The target was photoactive yellow protein.

Target sequence: MMSFVTAEIDSGLATLSREAADAADFGIVKVDDEGKIELYNKYEAELAGVTPAAAEGRNFFTEIAPCTNNKLFHGRFKSGVEADELDTEFNYTFTYKLRPTNVAIRLKRDKESKSNWVFVKKK

Starting nanobody (VHH), numbered sequentially along the chain: QLQLVESGGGLVQAGGSLRLSCTASGSTFYMGWFRQGPGKEREFVAYINSIDGGTYYADSVKGRFTISRDNAKNTLYLQMNSLKSEDTAVYYCAARPARSSTNDIVWGKGTRVTVSS

Backbone model:
């Protein structure tokens, strides 16, 4: 119900540093319009069992988190990018490490920087 | 559609070693081993990702078991050393298909490992 993304992070997406992203206690993934990862923070790396170096440059939906490659998750992202309007929160179950993990998700497009963000909080 | 076939189970004395194999009929994203002992729930044993080859182990097997993967043969291995009676279980290979519209995890039929004293 209430967003888990801090106001500091939410208001500063255009200039968010890797250091600030790695200090967060939730997952932060920056992707381009096609889903290619540009920033993958420490929290998400530990959750997924993949290093940031291995994840960055790969597609979030089709390579790193294939459990999201469906109409409900990837489809929401695509629609939001196409409409230039995306800010939605929902619960989801990831299957990272072959284990179901309940998470809260926020998908957000920052219009100022034309960047897209996937936020993940383990519940 | 994706099929996983385990092999290598058998009877072994405590302190011994055994290597399990799992051959997948198609491309997989994640592969791992689970086991179910007598009267117990199925539990995680080991996992390897297809991205950077990172491995993870249950605490009960760390230092004794080694998971590895041969991508050319589409085969997952579990080397089990210093076996104990509590390792007695049916061992299952599990995988996530690389190209699937579902989130389902595919399971093999299992291979039995019995550790005798």
């Amino acid at each position: 119900m209430m967003s888990f993304v801090t106001a500091e992070i939410d208001s500063g997406l255009a200039t968010l540093s890797r250091e600030a992203a790695d200090a967060a206690d939730f997952g932060i993934v920056k992707v381009d319009d096609e889903g290619k990862i540009e920033l993958y923070n420490k929290y998400e790396a530990e959750l997924a069992g993949v290093t940031p170096a291995a994840a960055e440059g790969r597609n979030f939906f089709t390579e790193i988190a294939p459990c999201t490659n469906n109409k409900l998750f990837h489809g929401r992202f695509k629609s939001g990018v196409e409409a230039d309007e995306l800010d939605t929160e929902f619960n989801y179950t990831f299957t990272y490490k072959l284990r179901p993990t309940n998470v809260a998700i926020r998908l957000k497009r920052d219009k100022e920087s034309k960047s897209n963000w996937v936020f993940v909080k383990k519940k | 559609q994706l099929q996983l076939v385990e092999s290598g189970g058998g009877l072994v004395q405590a302190g011994g070693s055994l290597r399990l194999s799992c051959t997948a009929s198609g491309s997989t994203f994640y592969m791992g081993w689970f086991r179910q002992g007598p009267g117990k729930e199925r539990e995680f044993v080991a996992y390897i990702n297809s991205i950077d080859g990172g491995t993870y182990y249950a605490d009960s097997v760390k230092g004794r078991f080694t998971i590895s993967r041969d991508n050319a043969k589409n085969t997952l291995y579990l080397q089990m050393n210093s076996l104990k009676s509590e390792d007695t279980a049916v061992y299952y290979c599990a995988a996530r298909p690389a190209r699937s519209s579902t989130n389902d995890i595919v399971w093999g039929k299992g291979t039995r490992v019995t550790v005798s004293s």

All structures and outcomes here are computed predictions rather than measurements, and real binding may differ.

## Design 1: Y30W/R96W/I105P

Y30W/R96W/I105P was predicted to be severely damaging, and the binder could no longer be placed reliably. In the starting sequence, binder Tyr30 hydrogen-bonded to the backbone of target Ile64 and, with binder Ile105, packed against target Leu98. Binder Arg96 lay against target Pro66 and Cys67 and hydrogen-bonded to Thr95. Two bulky rings and a proline may have disturbed several of these contacts at once. The starting sequence remained the parent sequence, the base for further substitutions.

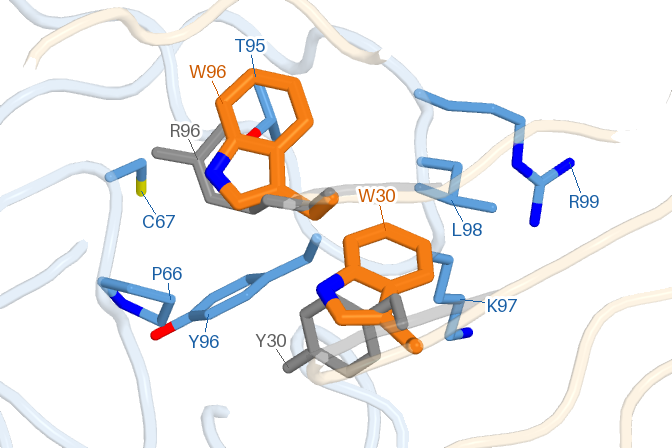
Y30W/R96W overlaid on the parent pose near target Pro66, Thr95 and Leu98, with old side chains gray, new ones orange and target residues blue. In every panel, a dashed line is a polar contact in that particular model; the description keeps to bonds found in a majority of the models.

## Design 2: F29K/I105K

With F29K/I105K, the modelled interface deteriorated sharply and no dependable pose emerged. Binder Phe29 had rested against target Glu63 and Pro66, and binder Ile105 against target Leu98. Both substitutions put a charge where a hydrophobic side chain had packed, which probably made these positions costlier to bury.

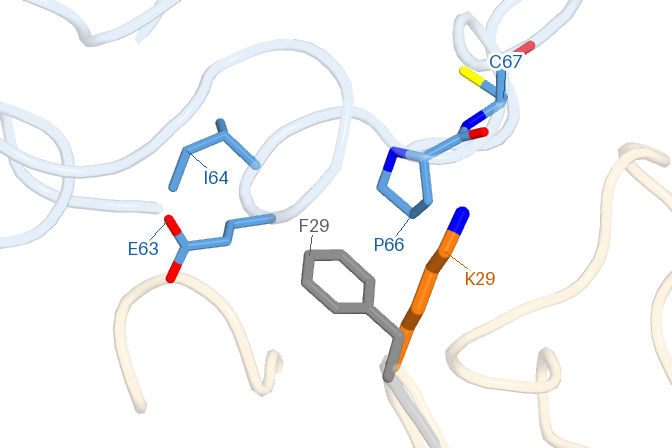
F29K overlaid on the parent pose, beside target Glu63, Ile64 and Pro66.

## Design 3: Y30W/G32E/A94I

The prediction for Y30W/G32E/A94I was strongly damaging, leaving the binder's placement uncertain. In the parent, binder Tyr30 packed against target Leu98, while binder Gly32 and Ala94 only grazed it. Replacing those small residues with a carboxylate and a branched side chain may have crowded the space around the leucine.

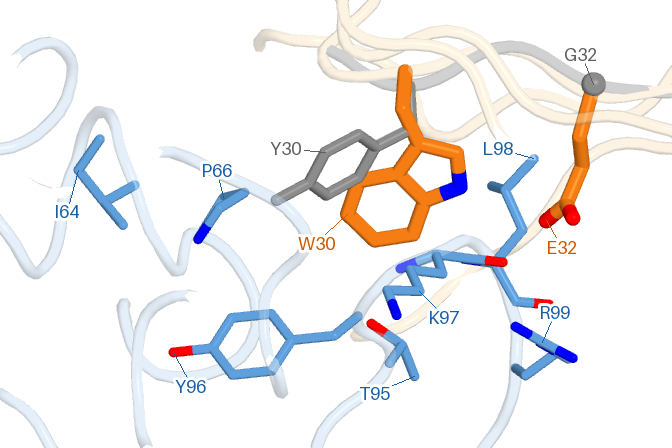
Y30W/G32E superimposed on the parent pose, with target Ile64, Tyr96 and Leu98.

## Design 4: N49R/A94V/N103S

N49R/A94V/N103S caused a large deterioration in the modelled interface, with no trustworthy pose. Binder Asn49 and Asn103 had hydrogen-bonded to the target backbone at Gly49 and Cys67, respectively. Arginine is much longer than asparagine and serine shorter, so neither may have suited those bonds. Valine also added bulk near target Leu98.

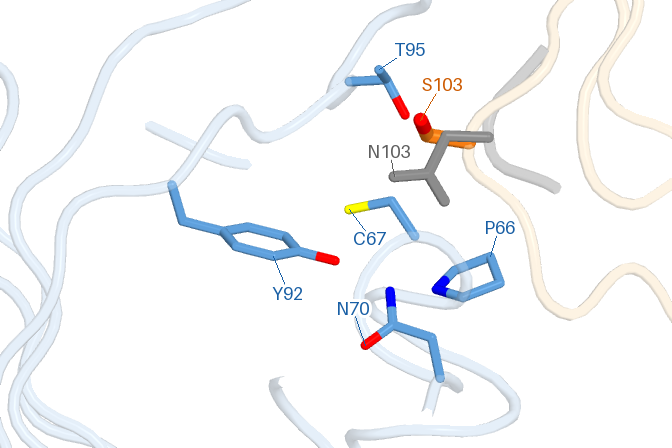
N103S near target Cys67, Asn70 and Tyr92.

## Design 5: M31I/D52Y

M31I/D52Y was predicted to be damaging, and the binding geometry became uncertain. Binder Met31 had made only marginal contact with target Leu98, whereas binder Asp52 hydrogen-bonded to target Thr51 and lay against Ala54. A tyrosine ring may have been too large for that polar contact, although its effect was not separated from that of M31I.

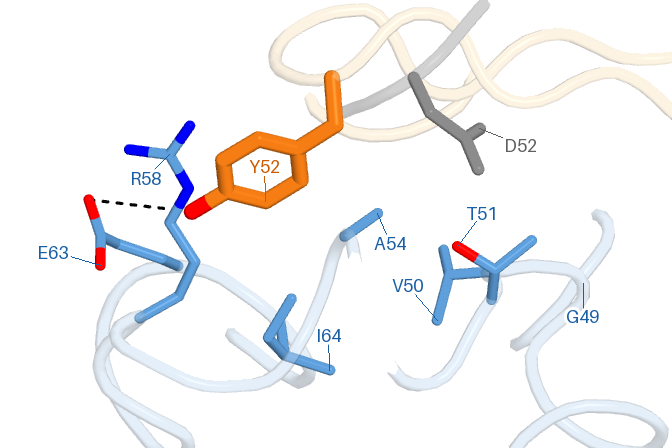
D52Y beside target Val50, Thr51 and Ala54.

## Design 6: D52I/I105L

The modelled interface deteriorated greatly with D52I/I105L, and the binder had no convincing placement. Isoleucine could not supply the side-chain hydrogen bond from binder Asp52 to target Thr51. Leucine kept binder position 105 hydrophobic, but its different branching may have altered the fit against target Leu98.

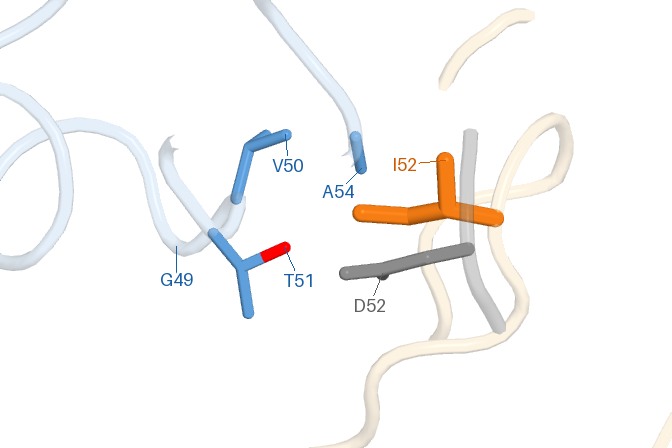
D52I overlaid on the parent pose, near target Thr51 and Ala54.

## Design 7: F29M/Y47A/T102S

F29M/Y47A/T102S was predicted to be highly advantageous and became the parent sequence. Binder Met29 packed against target Ile64 and Pro66, where phenylalanine had met Glu63 and Pro66. Binder Ala47 gave up most of the tyrosine's contact with target Lys97 and Leu98, and binder Ser102 just brushed target Cys67.

The unchanged binder Tyr30 switched its hydrogen bond from the backbone of target Ile64 to that of Ala48, and gained packing against target Tyr96 and Lys97. A flexible methionine and a small alanine may have let the binder settle differently, but no single substitution could be credited.

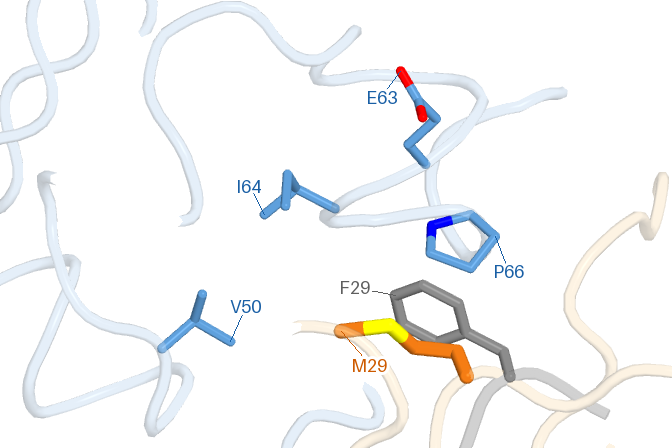
F29M among target Val50, Glu63, Ile64 and Pro66.

## Design 8: N49I/S100G

N49I/S100G was severely damaging in the prediction, which gave no reliable pose. Binder Ser100 had only skimmed target Pro66 and Asn69, but binder Asn49 had hydrogen-bonded to the backbone of target Gly49. As in design 4, losing the amide was a plausible cause, and glycine may also have loosened the binder loop.

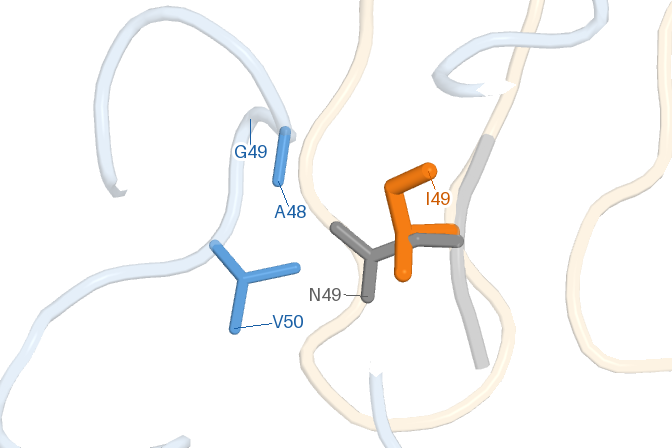
N49I superimposed on the parent pose, beside target Ala48, Gly49 and Val50.

## Design 9: Y30W/R96Q

The modelled interface improved with Y30W/R96Q, and both substitutions were carried forward. Binder Trp30 lost the tyrosine's hydrogen bond to target Ala48, but kept the packing against target Tyr96, Lys97 and Leu98 and extended it to Gly49. Binder Gln96 retained the hydrogen bond to target Thr95 and lay against Pro66, giving up arginine's bond to the Pro66 backbone and its contact with Cys67. Binder Asp52 also lost its bond to target Thr51.

Broader aromatic packing may have outweighed the lost hydrogen bonds. The result also suggested that Y30W alone did not account for the damage in designs 1 and 3.

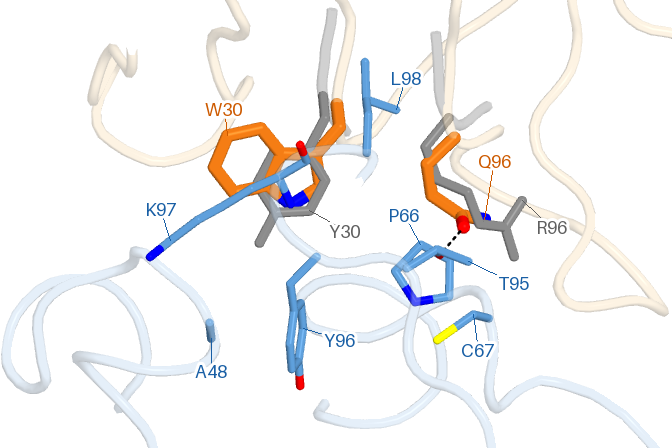
Y30W/R96Q with target Ala48, Pro66, Thr95, Tyr96 and Leu98.

## Design 10: M29F/W30Y

The double reversion M29F/W30Y made the modelled interface deteriorate markedly. Binder Phe29 touched target Val50 and Tyr96 in addition to Ile64 and Pro66. Binder Tyr30 exchanged tryptophan's packing against target Gly49 for hydrogen bonds to the backbone of target Ala48 and Gly49. These contacts did not explain the decline, but the comparison favored methionine and tryptophan as a pair.

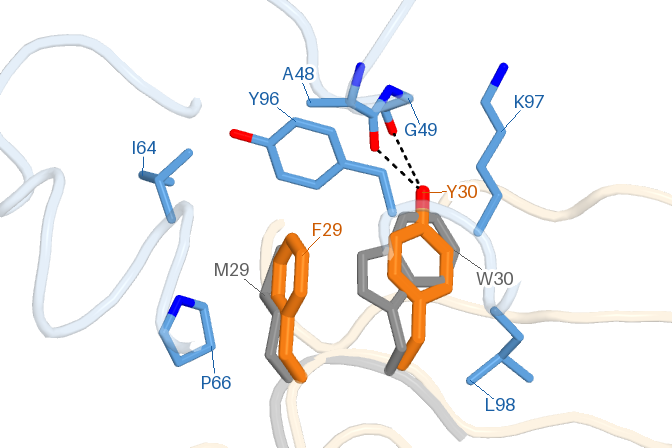
M29F/W30Y near target Ala48, Gly49, Ile64 and Pro66.

## Design 11: P97D/S101G

P97D/S101G was predicted to be advantageous, giving a new parent sequence. Binder Ser101 had only lightly touched target Asn69 and Asn70, whereas Gly101 hydrogen-bonded to target Asn70 through its own backbone. Binder Asp97, like the proline before it, hardly met target Pro66. Elsewhere, binder Asp52 gained packing against target Val50, and binder Asn103 lost its packing against target Cys67. Removing a proline and adding a glycine both free the backbone, which may have let the loop reach target Asn70.

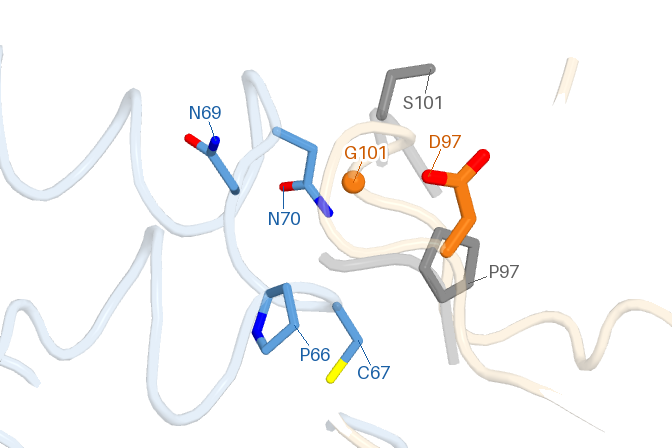
P97D/S101G beside target Pro66, Asn69 and Asn70.

## Design 12: A94I/A98L

A steep deterioration in the modelled interface followed A94I/A98L. Binder Leu98 packed against target Pro66, which alanine had only grazed, and binder Ile94 stayed in marginal contact with target Leu98. Binder Phe44 gained contact with target Arg99, but binder Phe34 and Ile105 both lost their packing against target Leu98. The added bulk may have pried open the hydrophobic cluster around that target leucine.

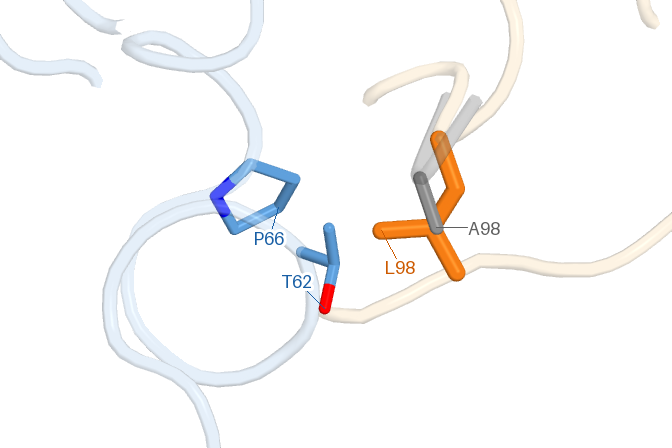
A98L next to target Thr62 and Pro66.

## Design 13: Y56W/Q96F

Y56W/Q96F was predicted to be very damaging. Binder Trp56 still lay against target Gly49 and Lys97, but lacked tyrosine's hydrogen bond to the Gly49 backbone. Binder Phe96 packed against target Pro66, Cys67 and Thr95 in place of glutamine's bond to Thr95. Binder Ala98 gained contact with target Pro66, while binder Gly101 lost its bond to target Asn70. The extra nonpolar contact apparently could not compensate for these polar interactions.

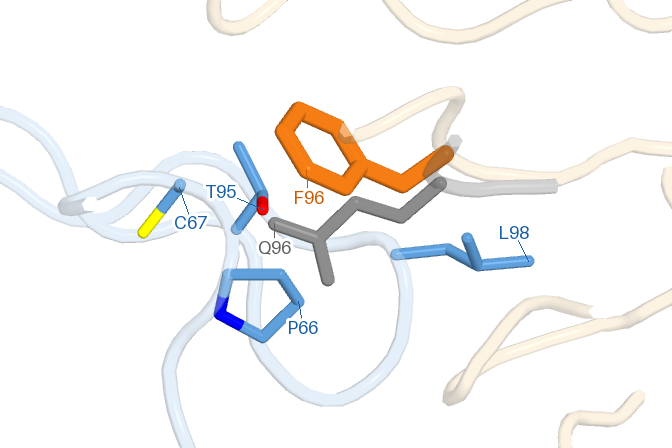
Q96F among target Pro66, Cys67, Thr95 and Leu98.

## Design 14: W30I/Q96M/G101S

With W30I/Q96M/G101S, the modelled interface deteriorated severely and the pose became unreliable. Isoleucine removed the binder ring that had spanned target Gly49, Tyr96, Lys97 and Leu98, and methionine removed the amide bonded to target Thr95. Serine may also have disfavored the backbone shape that reached target Asn70. Any of these could have contributed.

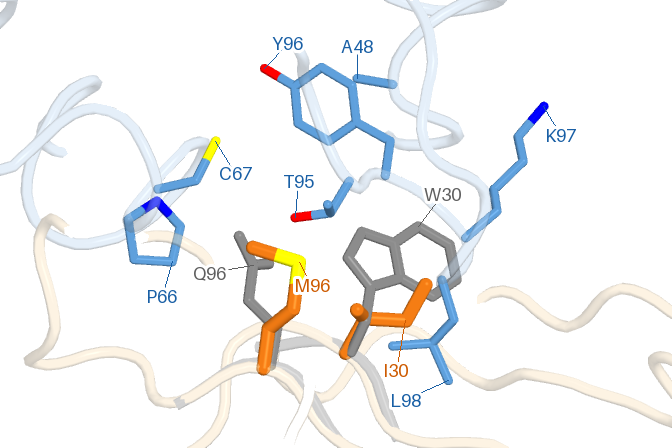
W30I/Q96M overlaid on the parent pose, with target Thr95, Tyr96, Lys97 and Leu98.

## Design 15: M29W/G101P

M29W/G101P was damaging in the prediction. Binder Trp29 hydrogen-bonded to the backbone of target Ile64 and spread methionine's packing to target Ala65, Cys67, Thr95 and Tyr96. Binder Gln96 gained a bond to the backbone of target Thr95 and contact with Leu98. Binder Pro101, which has no backbone NH, rested against target Asn70 without glycine's hydrogen bond. That loss, or strain from fitting either new residue, may have outweighed the added contacts.

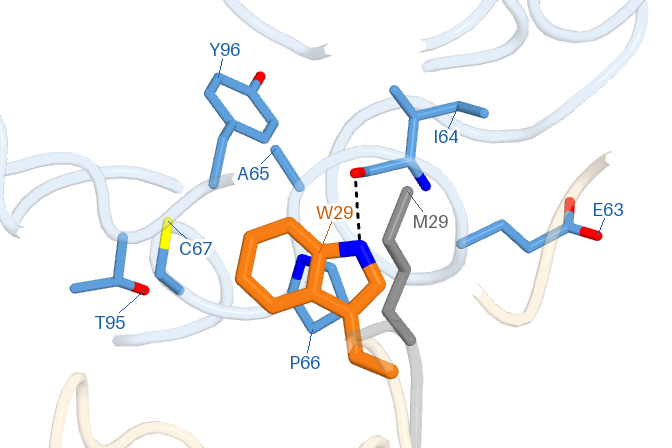
M29W near target Ile64, Pro66, Thr95 and Tyr96.

## Design 16: A47Y/G101S

Restoring two starting residues through A47Y/G101S was predicted to be strongly damaging, and no credible pose remained. Tyrosine returned bulk to binder position 47, near target Lys97 and Leu98, while serine replaced the glycine bonded to target Asn70. Both residues had been accommodated in earlier parents, so their cost probably depended on the substitutions made since.

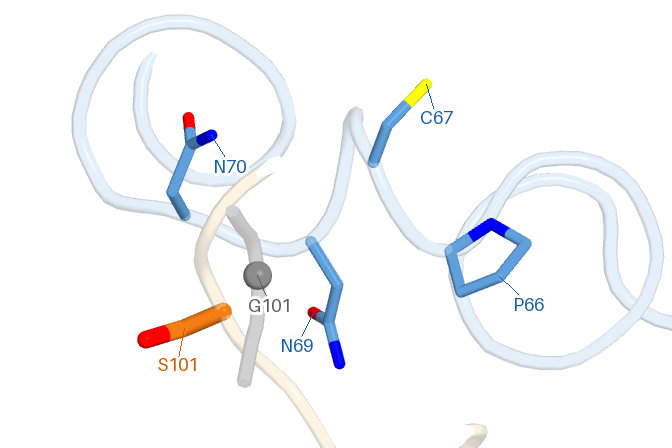
G101S beside target Cys67, Asn69 and Asn70.

## Resulting sequence

Design 11 was the best overall, carrying F29M/Y30W/Y47A/R96Q/P97D/S101G/T102S. Its interface was modelled with confidence and was greatly improved over the start.

Final sequence: QLQLVESGGGLVQAGGSLRLSCTASGSTMWMGWFRQGPGKEREFVAAINSIDGGTYYADSVKGRFTISRDNAKNTLYLQMNSLKSEDTAVYYCAAQDARSGSNDIVWGKGTRVTVSS

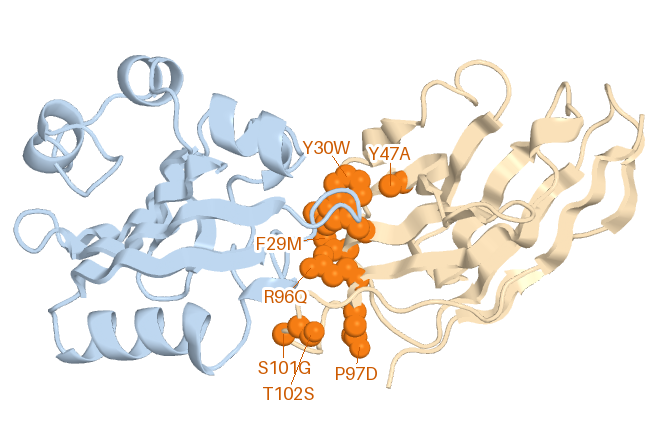
The final complex, with the target pale blue, the binder pale orange and side chains that differ from the start as orange spheres.

## What the predictions favored

The predictions favored hydrophobic packing around target Leu98, supplied by binder Trp30, Phe34 and Ile105, with small residues nearby at binder positions 32, 47 and 94. A flexible Met29 on the binder covered target Ile64 and Pro66. Binder Ile51, which was never varied, covered target Val50, Ala54, Arg58 and Ile64.

Around this packing, the preferred binder offered hydrogen-bonding groups: Asn49 and Tyr56 to the backbone of target Gly49, Asp52 to target Thr51, Gln96 to target Thr95, Asn103 to the backbone of target Thr93, and the Gly101 backbone to target Asn70.

Because every design combined substitutions, preferences at single positions remained inferences. The predictions disfavored combinations that put charge at binder positions 29 and 105, added bulk at 32, 47, 94 or 98, placed hydrophobic side chains at 49, 52 or 96, or replaced Gly101. Extra contacts did not help when the packing around target Leu98 or the bond to target Asn70 was lost.